The starting design was a 120-residue nanobody with no clear way of sitting on its target, a bacterial WYL domain-containing protein (the sequence may cover just one domain). All structures and outcomes here are computed predictions, untested by experiment.

Target sequence: MQAKLLVDKKIMAHLVNSKKYYGLIEEVETDQGMELTFETEWISDGFPRWLITFADYATVLEPESLRIRLNELLVKMTD

Starting nanobody: QVQLQESGGGLVQAGGSLRLSCAASGSTSSIRYVGWYRQAPGKEREQVAGINRSGLPYYADSVKGRFTISRDNDTVYLQMNSLKPEDTAVYYCAASLGYFGLSKGGYDYWGQGTQVTVSS

Backbone model:
């Protein structure tokens, strides 16, 4: 399943190895940041938990199911 | 204590443009995410755009390429171009202490809304 993120350019140095581990398949520089496309089988657990570790520097462009899953995880963490 | 005030709504012809503003006041330093939502009569409220503290935007598919979200200090803007009658709704600004835009719930503060009406 594919996920697309927009990530702040300044955090990219911290993601060099982890982005590959989590299934990076495309990386495109844009005026607003780095668009990263991932192919992952862990869209419901490992991948969103990894994304939360740099949450200040990322937003989810696709899919909506990932945004919903992140919402679920964040609600549980604030309880 | 954060207060959000929307402005910039109004009546516009199809194809026209509007710029909405969301001014935040109070203890604004803890806000991490601001979203724009809309609710048309008889419909559920939906997120149309959002912006995080770093300025990274999110857009719903229905508005991509037509709407642009931006931030200047404590004010978040939504530039709406190529407006369509289906964009008619009350638009709400919402702010969160959390990191990601949420389709439902999780927002700590909401504005009162501003009406946008697009005539054909």
């Amino acid at each position: 399943m594919q996920a697309k993120l927009l990530v702040d350019k300044k955090i990219m140095a911290h993601l060099v190895n982890s982005k590959k581990y989590y299934g990076l398949i495309e990386e495109v520089e844009t005026d607003q940041g780095m668009e990263l496309t991932f192919e992952t089988e862990w869209i419901s657990d490992g991948f969103p938990r990894w994304l939360i570790t740099f949450a200040d520097y990322a937003t989810v462009l696709e899919p909506e199911s990932l945004r919903i899953r992140l919402n679920e995880l964040l609600v549980k963490m604030t309880d | 204590q954060v207060q959000l005030q929307e402005s910039g709504g109004g009546l516009v012809q199809a194809g026209g443009s509007l710029r909405l503003s969301c001014a935040a006041s109070g203890s604004t330093s803890s806000i991490r995410y601001v979203g724009w939502y809309r609710q048309a009569p008889g419909k559920e409220r939906e997120q149309v755009a959002g912006i995080n503290r770093s300025g990274l935007p999110y857009y719903a598919d229905s508005v991509k390429g037509r709407f642009t979200i931006s931030r200047d200090n404590d004010t978040v803007y939504l530039q709406m171009n190529s407006l369509k009658p289906e964009d008619t709704a009350v638009y709400y600004c919402a702010a969160s202490l959390g990191y990601f835009g949420l389709s439902k719930g999780g927002y700590d503060y909401w504005g009162q809304g501003t009406q946008v009406t697009v005539s054909s």

Residues are numbered sequentially along each chain, without an antibody numbering scheme. Every substitution was in the nanobody, and each step was made on the best design so far and compared with it.

The first step was p.Tyr99Lys, which exchanged an aromatic ring in CDR3 for a flexible, positively charged chain. With the starting pose uncertain, Tyr99 had no known partners. Predicted affinity for the variant went down. It also lacked a reliable pose, so contacts could not explain the drop, and Tyr99 stayed.

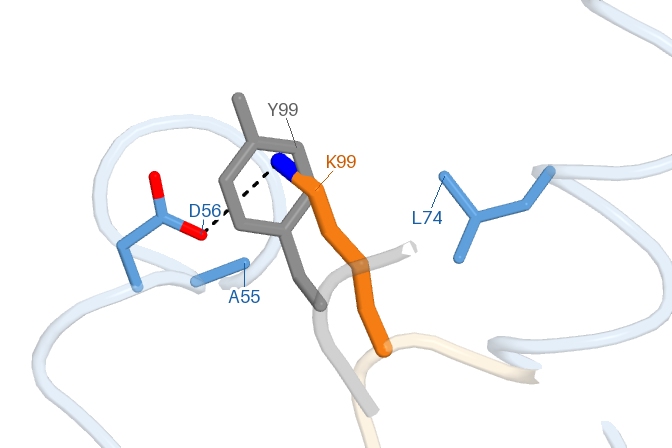
Close-up of p.Tyr99Lys with target Ala55, Asp56 and Leu74, showing the old side chain in gray, the new one in orange and target residues in blue. Here and below, any dashes link polar atoms that lie close in one sampled model; the description keeps to bonds found in a majority of the models.

Let's talk about p.Ser54Arg, in CDR2, where the small serine likewise had no contacts that could be trusted. This substitution helped predicted binding, and it was carried forward. The nanobody now had a defined pose, with Arg54 lying against Asp56 and Tyr57 in a target loop and hydrogen bonding to Tyr57. Arginine's reach and positive charge probably suited this acidic, aromatic spot well enough to offset the like charge of the target's nearby Lys10.

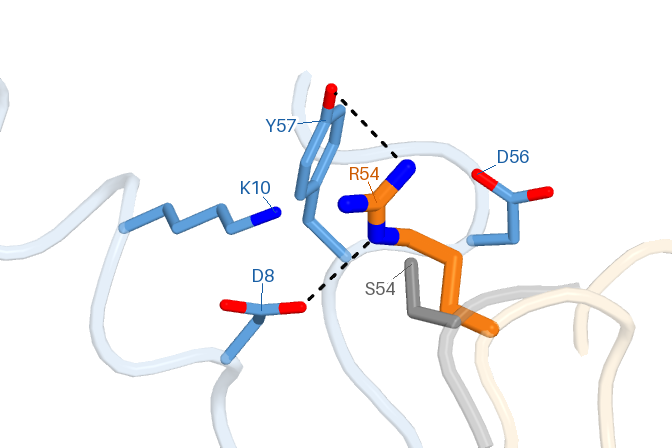
The p.Ser54Arg substitution with target Asp8, Lys10, Asp56 and Tyr57.

Next, p.Phe100Tyr added a hydroxyl to a CDR3 ring that rested on the target's helical residues Ile52, Leu70 and Leu74. The change left modelled affinity about the same. Tyr100 kept Leu70 and Leu74 and hydrogen bonded to the target backbone at Leu51 and Ala55, but the Ile52 contact disappeared, as did a backbone hydrogen bond from the nanobody's Leu102 to target Asn71. Gains and losses may have cancelled, and Phe100 was kept.

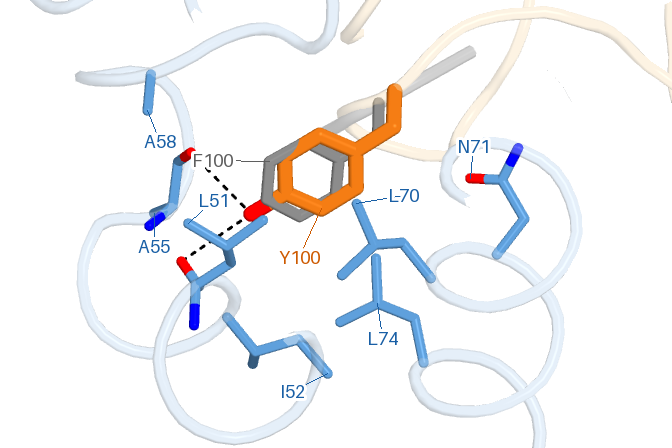
The p.Phe100Tyr substitution with target Leu51, Ile52, Ala55, Leu70, Asn71 and Leu74.

That same CDR3 leucine, with its backbone hydrogen bond to target Asn71, was replaced in p.Leu102Pro. Predicted affinity fell, and Leu102 stayed. The variant could not be placed with confidence. Proline has no backbone NH to donate and restricts how a loop bends, either of which could have disturbed the approach to Asn71.

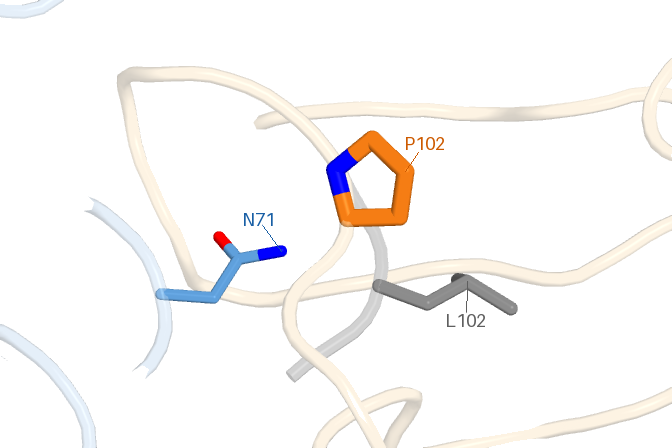
The p.Leu102Pro variant laid onto the earlier design's pose, with target Asn71.

Now consider p.Tyr99Thr, p.Phe100Tyr and p.Lys104Arg, made together in CDR3. On the target, Tyr99 had leaned on Ala55, Asp56 and Leu74, Phe100 had covered Ile52, Leu70 and Leu74, and Lys104 had only grazed Ile68 and Glu72. The trio badly hurt predicted binding and was dropped. No dependable pose remained. Since p.Phe100Tyr alone had been neutral, suspicion fell on the other two, especially the loss of the broad Tyr99 ring, though neither was isolated.

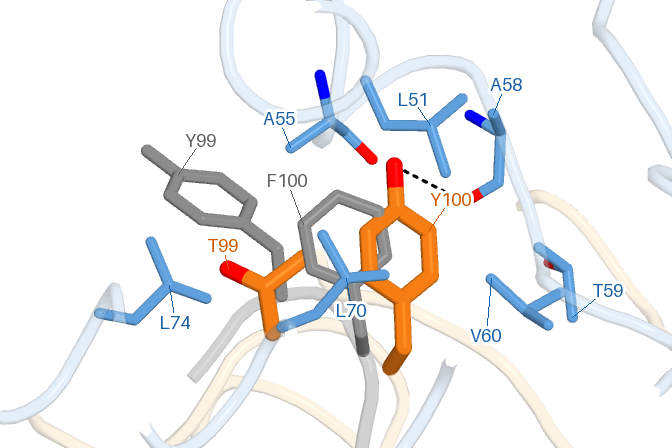
The p.Phe100Tyr and p.Tyr99Thr substitutions with target residues including Leu51, Ala55, Leu70 and Leu74.

Back in CDR2, p.Arg54Tyr replaced the arginine that lay along target Asp56 and Tyr57 and hydrogen bonded to the latter. The change greatly decreased computed affinity, so Arg54 remained. The pose became uncertain again. Serine and tyrosine both offer a hydroxyl, yet neither matched arginine, which suggested that this site favored a long, positively charged side chain.

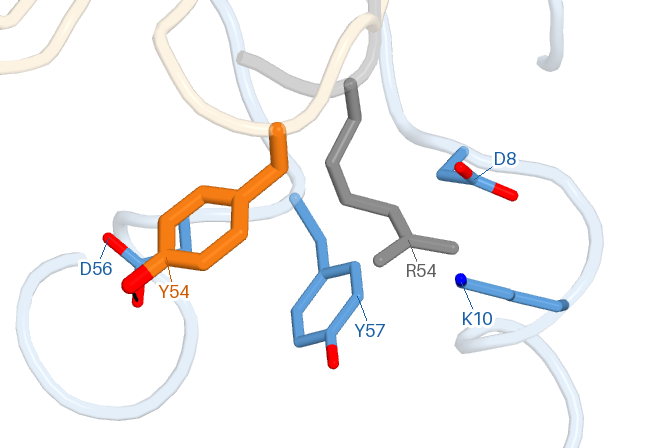
The p.Arg54Tyr substitution with target Asp8, Lys10, Asp56 and Tyr57.

The following step, p.Pro57Leu, altered a CDR2 proline nestled against the target's strand residue Leu6 and loop residue Gln32. Predicted affinity dropped sharply, and the proline was retained. The model found no convincing placement for the variant. Leucine is hydrophobic too, so proline's compact shape or its hold on the backbone was probably what mattered.

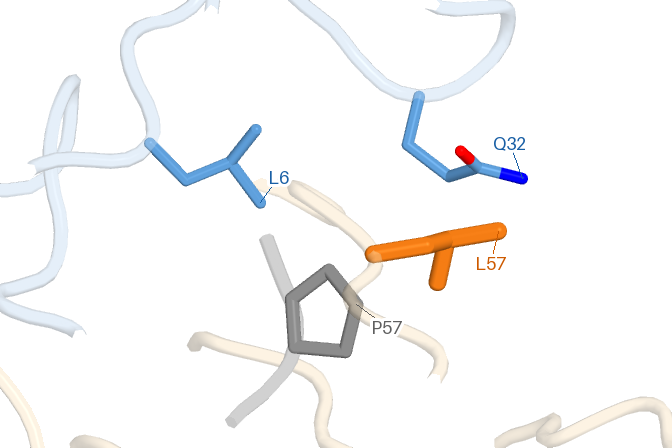
The p.Pro57Leu substitution with target Leu6 and Gln32.

Then came p.Tyr107Gln, at a CDR3 tyrosine that just brushed target Asp79. It hurt predicted binding and was set aside. The variant had no settled pose, and losing so light a contact hardly explained that. The ring may have helped support the shape of CDR3.

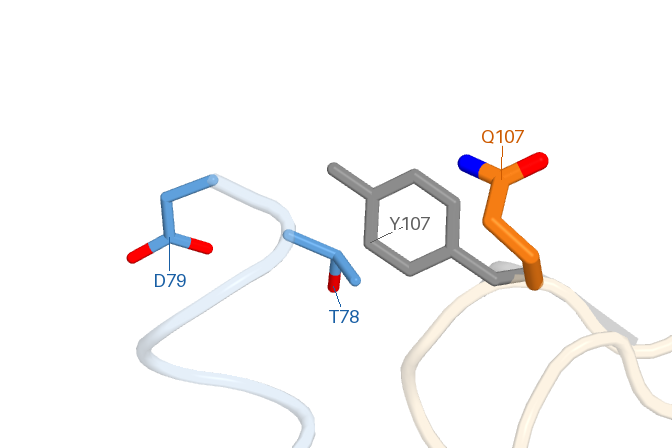
The p.Tyr107Gln variant laid onto the earlier design's pose, with target Thr78 and Asp79.

One step combined p.Arg53Met and p.Leu56Arg in CDR2 with p.Tyr99Lys in CDR3. Arg53 had skimmed target Asp56, Leu56 had fitted against target Leu6, Tyr57, Ala58 and Thr59, and Tyr99 had met target Ala55, Asp56 and Leu74. Together they greatly reduced modelled affinity, and none was kept. The pose was unresolved. Putting charges in place of two packing residues was a plausible cause, and p.Tyr99Lys had already fared worse in the starting design, but the blame could not be divided.

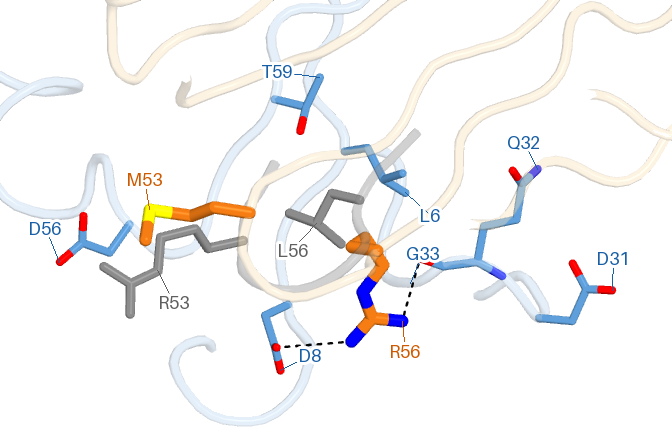
The p.Leu56Arg and p.Arg53Met substitutions with target residues including Leu6, Asp8, Gln32, Asp56 and Thr59.

On its own, p.Arg53Asp reversed the charge of the CDR2 residue that lightly touched target Asp56. Predicted affinity went down steeply, leaving Arg53 in place. No trustworthy pose emerged. An aspartate here may have repelled the target's aspartate, since charges can act on each other with little direct contact.

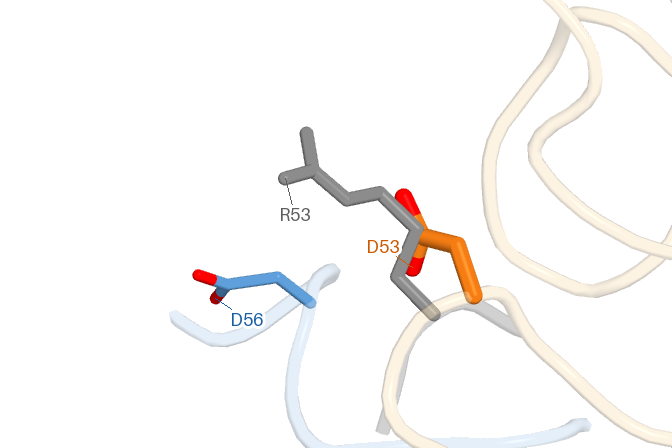
The p.Arg53Asp substitution with target Asp56.

Let's turn to p.Gly98Leu, p.Phe100Tyr and p.Gly105Ala, all in CDR3. Neither glycine had a stable contact with the target, while Phe100 sat on its Ile52, Leu70 and Leu74. The combination greatly helped predicted binding, and all three were carried forward.

Leu98 now rested on target Asn71. Tyr100 packed against Ile52, Leu70, Asn71 and Leu74, hydrogen bonded to the backbone of Ala55, and used its own backbone to bond with Asn71. Ala105 made no lasting contact. Replacing flexible glycines may have steadied the loop and seated the tyrosine better than when it came alone, but no single substitution could claim the gain.

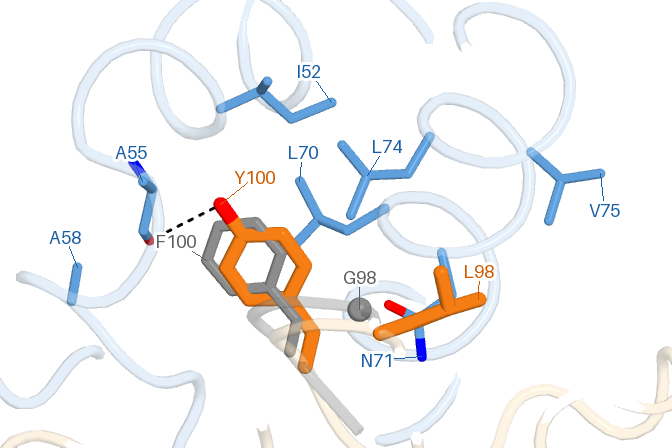
The p.Phe100Tyr and p.Gly98Leu substitutions with target residues including Ile52, Ala55, Leu70, Asn71 and Leu74.

From this new base, p.Leu56Trp and p.Pro57Tyr enlarged two CDR2 residues, while p.Tyr100Phe removed the CDR3 hydroxyl. Leu56 had contacted target Leu6 and Tyr57 through Thr59, Pro57 had contacted Leu6 and Gln32, and Tyr100 had linked the helical patch to Ala55. Computed affinity decreased greatly, and the set was discarded. The nanobody no longer had a clear position. Two large rings may have crowded the CDR2 contact, though the lost hydroxyl could also have contributed.

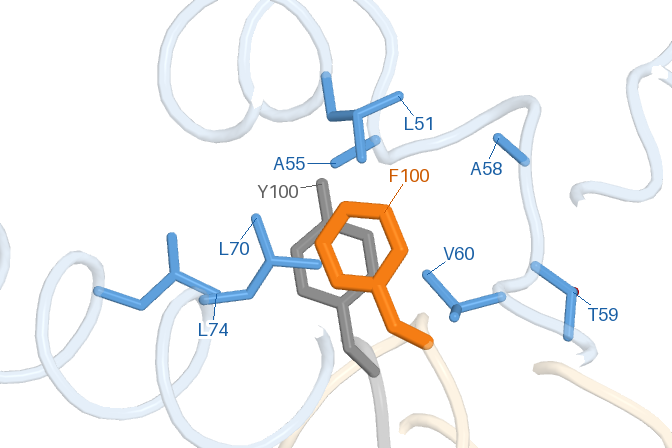
The p.Tyr100Phe substitution with target residues including Leu51, Ala55, Val60, Leu70 and Leu74.

In CDR1, p.Tyr33His changed a residue that made only glancing contact with target Thr59. Predicted affinity for the variant was much lower, so Tyr33 stayed. His33 had no consistent target contact, and the effects spread: Arg54 lost its hydrogen bond to target Tyr57, and Tyr100 left target Ile52 and picked up Arg67. The larger tyrosine may have been helping to position the other two loops.

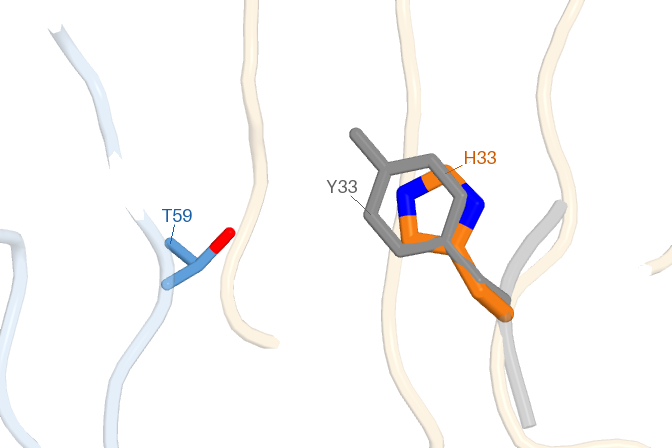
The p.Tyr33His substitution with target Thr59.

Next up was p.Tyr107Val, at the CDR3 tyrosine that by now lay against Val75 on a target helix. It severely hurt predicted binding and was not adopted. The variant's placement was uncertain. With polar glutamine and hydrophobic valine both falling short, the ring's size and shape seemed important, whether for reaching the target or bracing the loop.

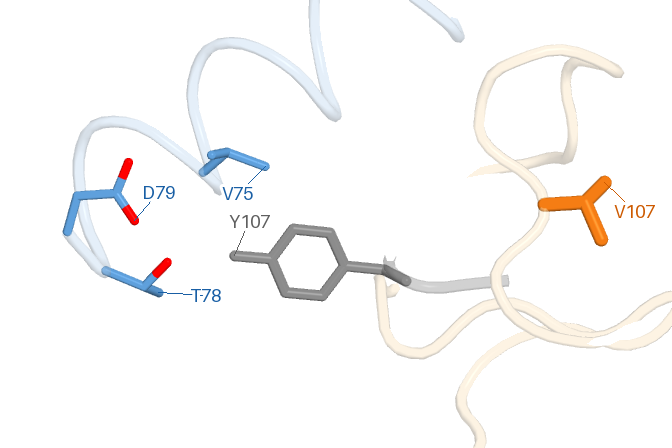
The p.Tyr107Val variant laid onto the earlier design's pose, with target Val75, Thr78 and Asp79.

Another step joined p.Pro57Ala, p.Tyr100Phe and p.Tyr107Arg. On the target, Pro57 had packed against Leu6 and Gln32, Tyr100 against Ile52, Leu70, Asn71 and Leu74, with hydrogen bonds to Ala55 and Asn71, and Tyr107 against Val75. The changes greatly lowered modelled affinity, and none was retained.

Ala57 scarcely reached Leu6 and Gln32, and Arg107 only brushed Asn71 and Val75. Phe100 shifted toward the target strand, touching Leu51, Ile52, Ala55, Ala58, Val60 and Leu70 and forming a backbone-to-backbone hydrogen bond with Val60. Meanwhile, the nanobody's Gly101 lost its backbone bond to Asn71, and its Leu56 traded Thr59 for Val7 and Asp8. The new contacts apparently could not make up for a looser hold on the Asn71 helix, though the individual effects stayed entangled.

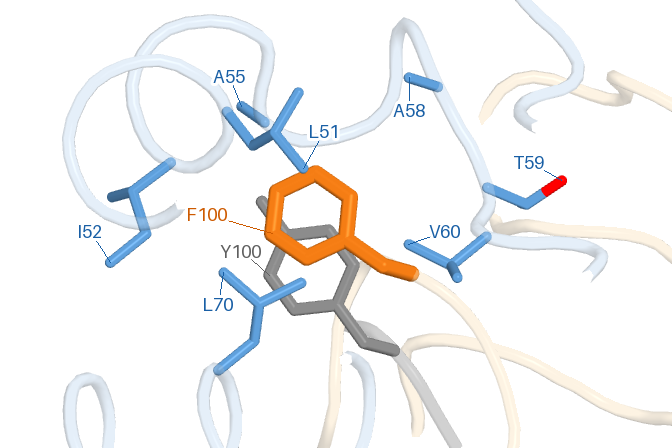
The p.Tyr100Phe substitution with target residues including Leu51, Ile52, Ala58, Val60 and Leu70.

With p.Leu98Met, the branched CDR3 side chain resting on target Asn71 became a longer, more flexible one. Predicted affinity declined, and Leu98 was kept. Met98 touched both Asn71 and Leu74, but Tyr100 lost its packing against target Ile52 and Asn71. Methionine's extra reach may have come at the cost of nudging its neighbor out of place.

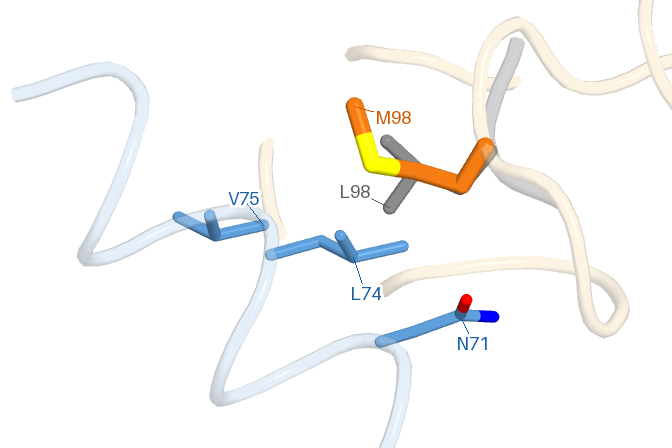
The p.Leu98Met substitution with target Asn71, Leu74 and Val75.

Let's look at p.Asp108Asn, which removed a negative charge from a CDR3 residue with no regular target contact. It helped predicted binding and was kept. Asn108 did not engage the target either, so the contacts offered no explanation. A change in loop conformation or long-range electrostatics was possible.

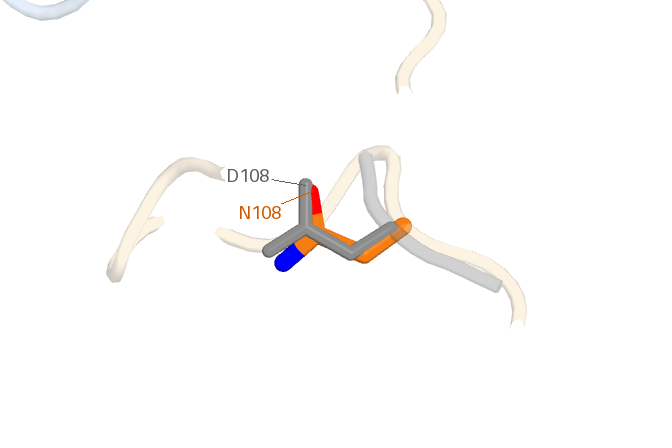
The p.Asp108Asn substitution, with no target residue close enough to be drawn.

That made the best design overall, carrying p.Ser54Arg, p.Gly98Leu, p.Phe100Tyr, p.Gly105Ala and p.Asp108Asn. Its predicted binding was far better than the start's, although the modelled interface was only moderately confident.

Final nanobody: QVQLQESGGGLVQAGGSLRLSCAASGSTSSIRYVGWYRQAPGKEREQVAGINRRGLPYYADSVKGRFTISRDNDTVYLQMNSLKPEDTAVYYCAASLLYYGLSKAGYNYWGQGTQVTVSS

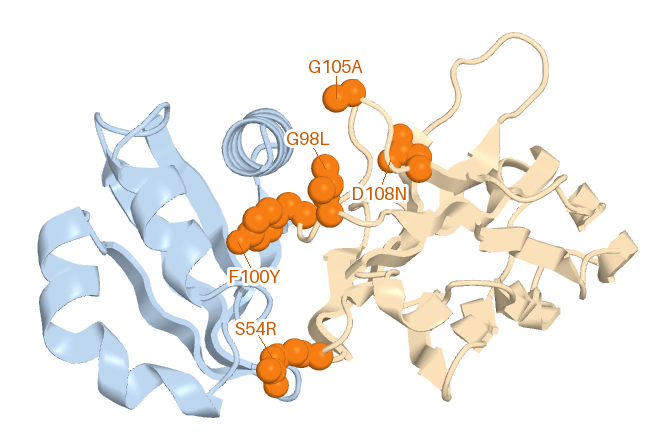
The whole final complex, with the target in pale blue, the nanobody in pale orange and side chains that differ from the start as orange spheres.

So what did this target want? The predictions favored a binder that held two neighboring surfaces. Along the target's loops and strands, CDR2 did best with a long cation at position 54, where arginine ended up in a salt bridge with Asp56 and a hydrogen bond with Tyr57. Beside it, compact nonpolar Leu56 and Pro57 covered target Leu6 and its surroundings. The nanobody's Asn52 bonded to the backbone of target Asp56, and its Tyr58 rested on Leu61, though neither was varied.

On the helical surface, the predictions favored a branched leucine at CDR3 position 98 and aromatic rings at 99, 100 and 107, covering target Ile52, Leu70, Asn71, Leu74 and Val75. Tyrosine at 100 came out ahead only alongside Leu98 and Ala105. The backbones of Tyr100 and Gly101 supplied hydrogen bonds to Asn71, and neutral asparagine was preferred to aspartate at 108.

The predictions argued against an acid at nanobody position 53, proline at 102, and replacing Arg54, Pro57 or Tyr99. Charge or bulk at 56 also fared poorly, though only in combinations. Finally, they favored keeping Tyr33 and Tyr107, whose rings mattered more than their modest contacts suggested.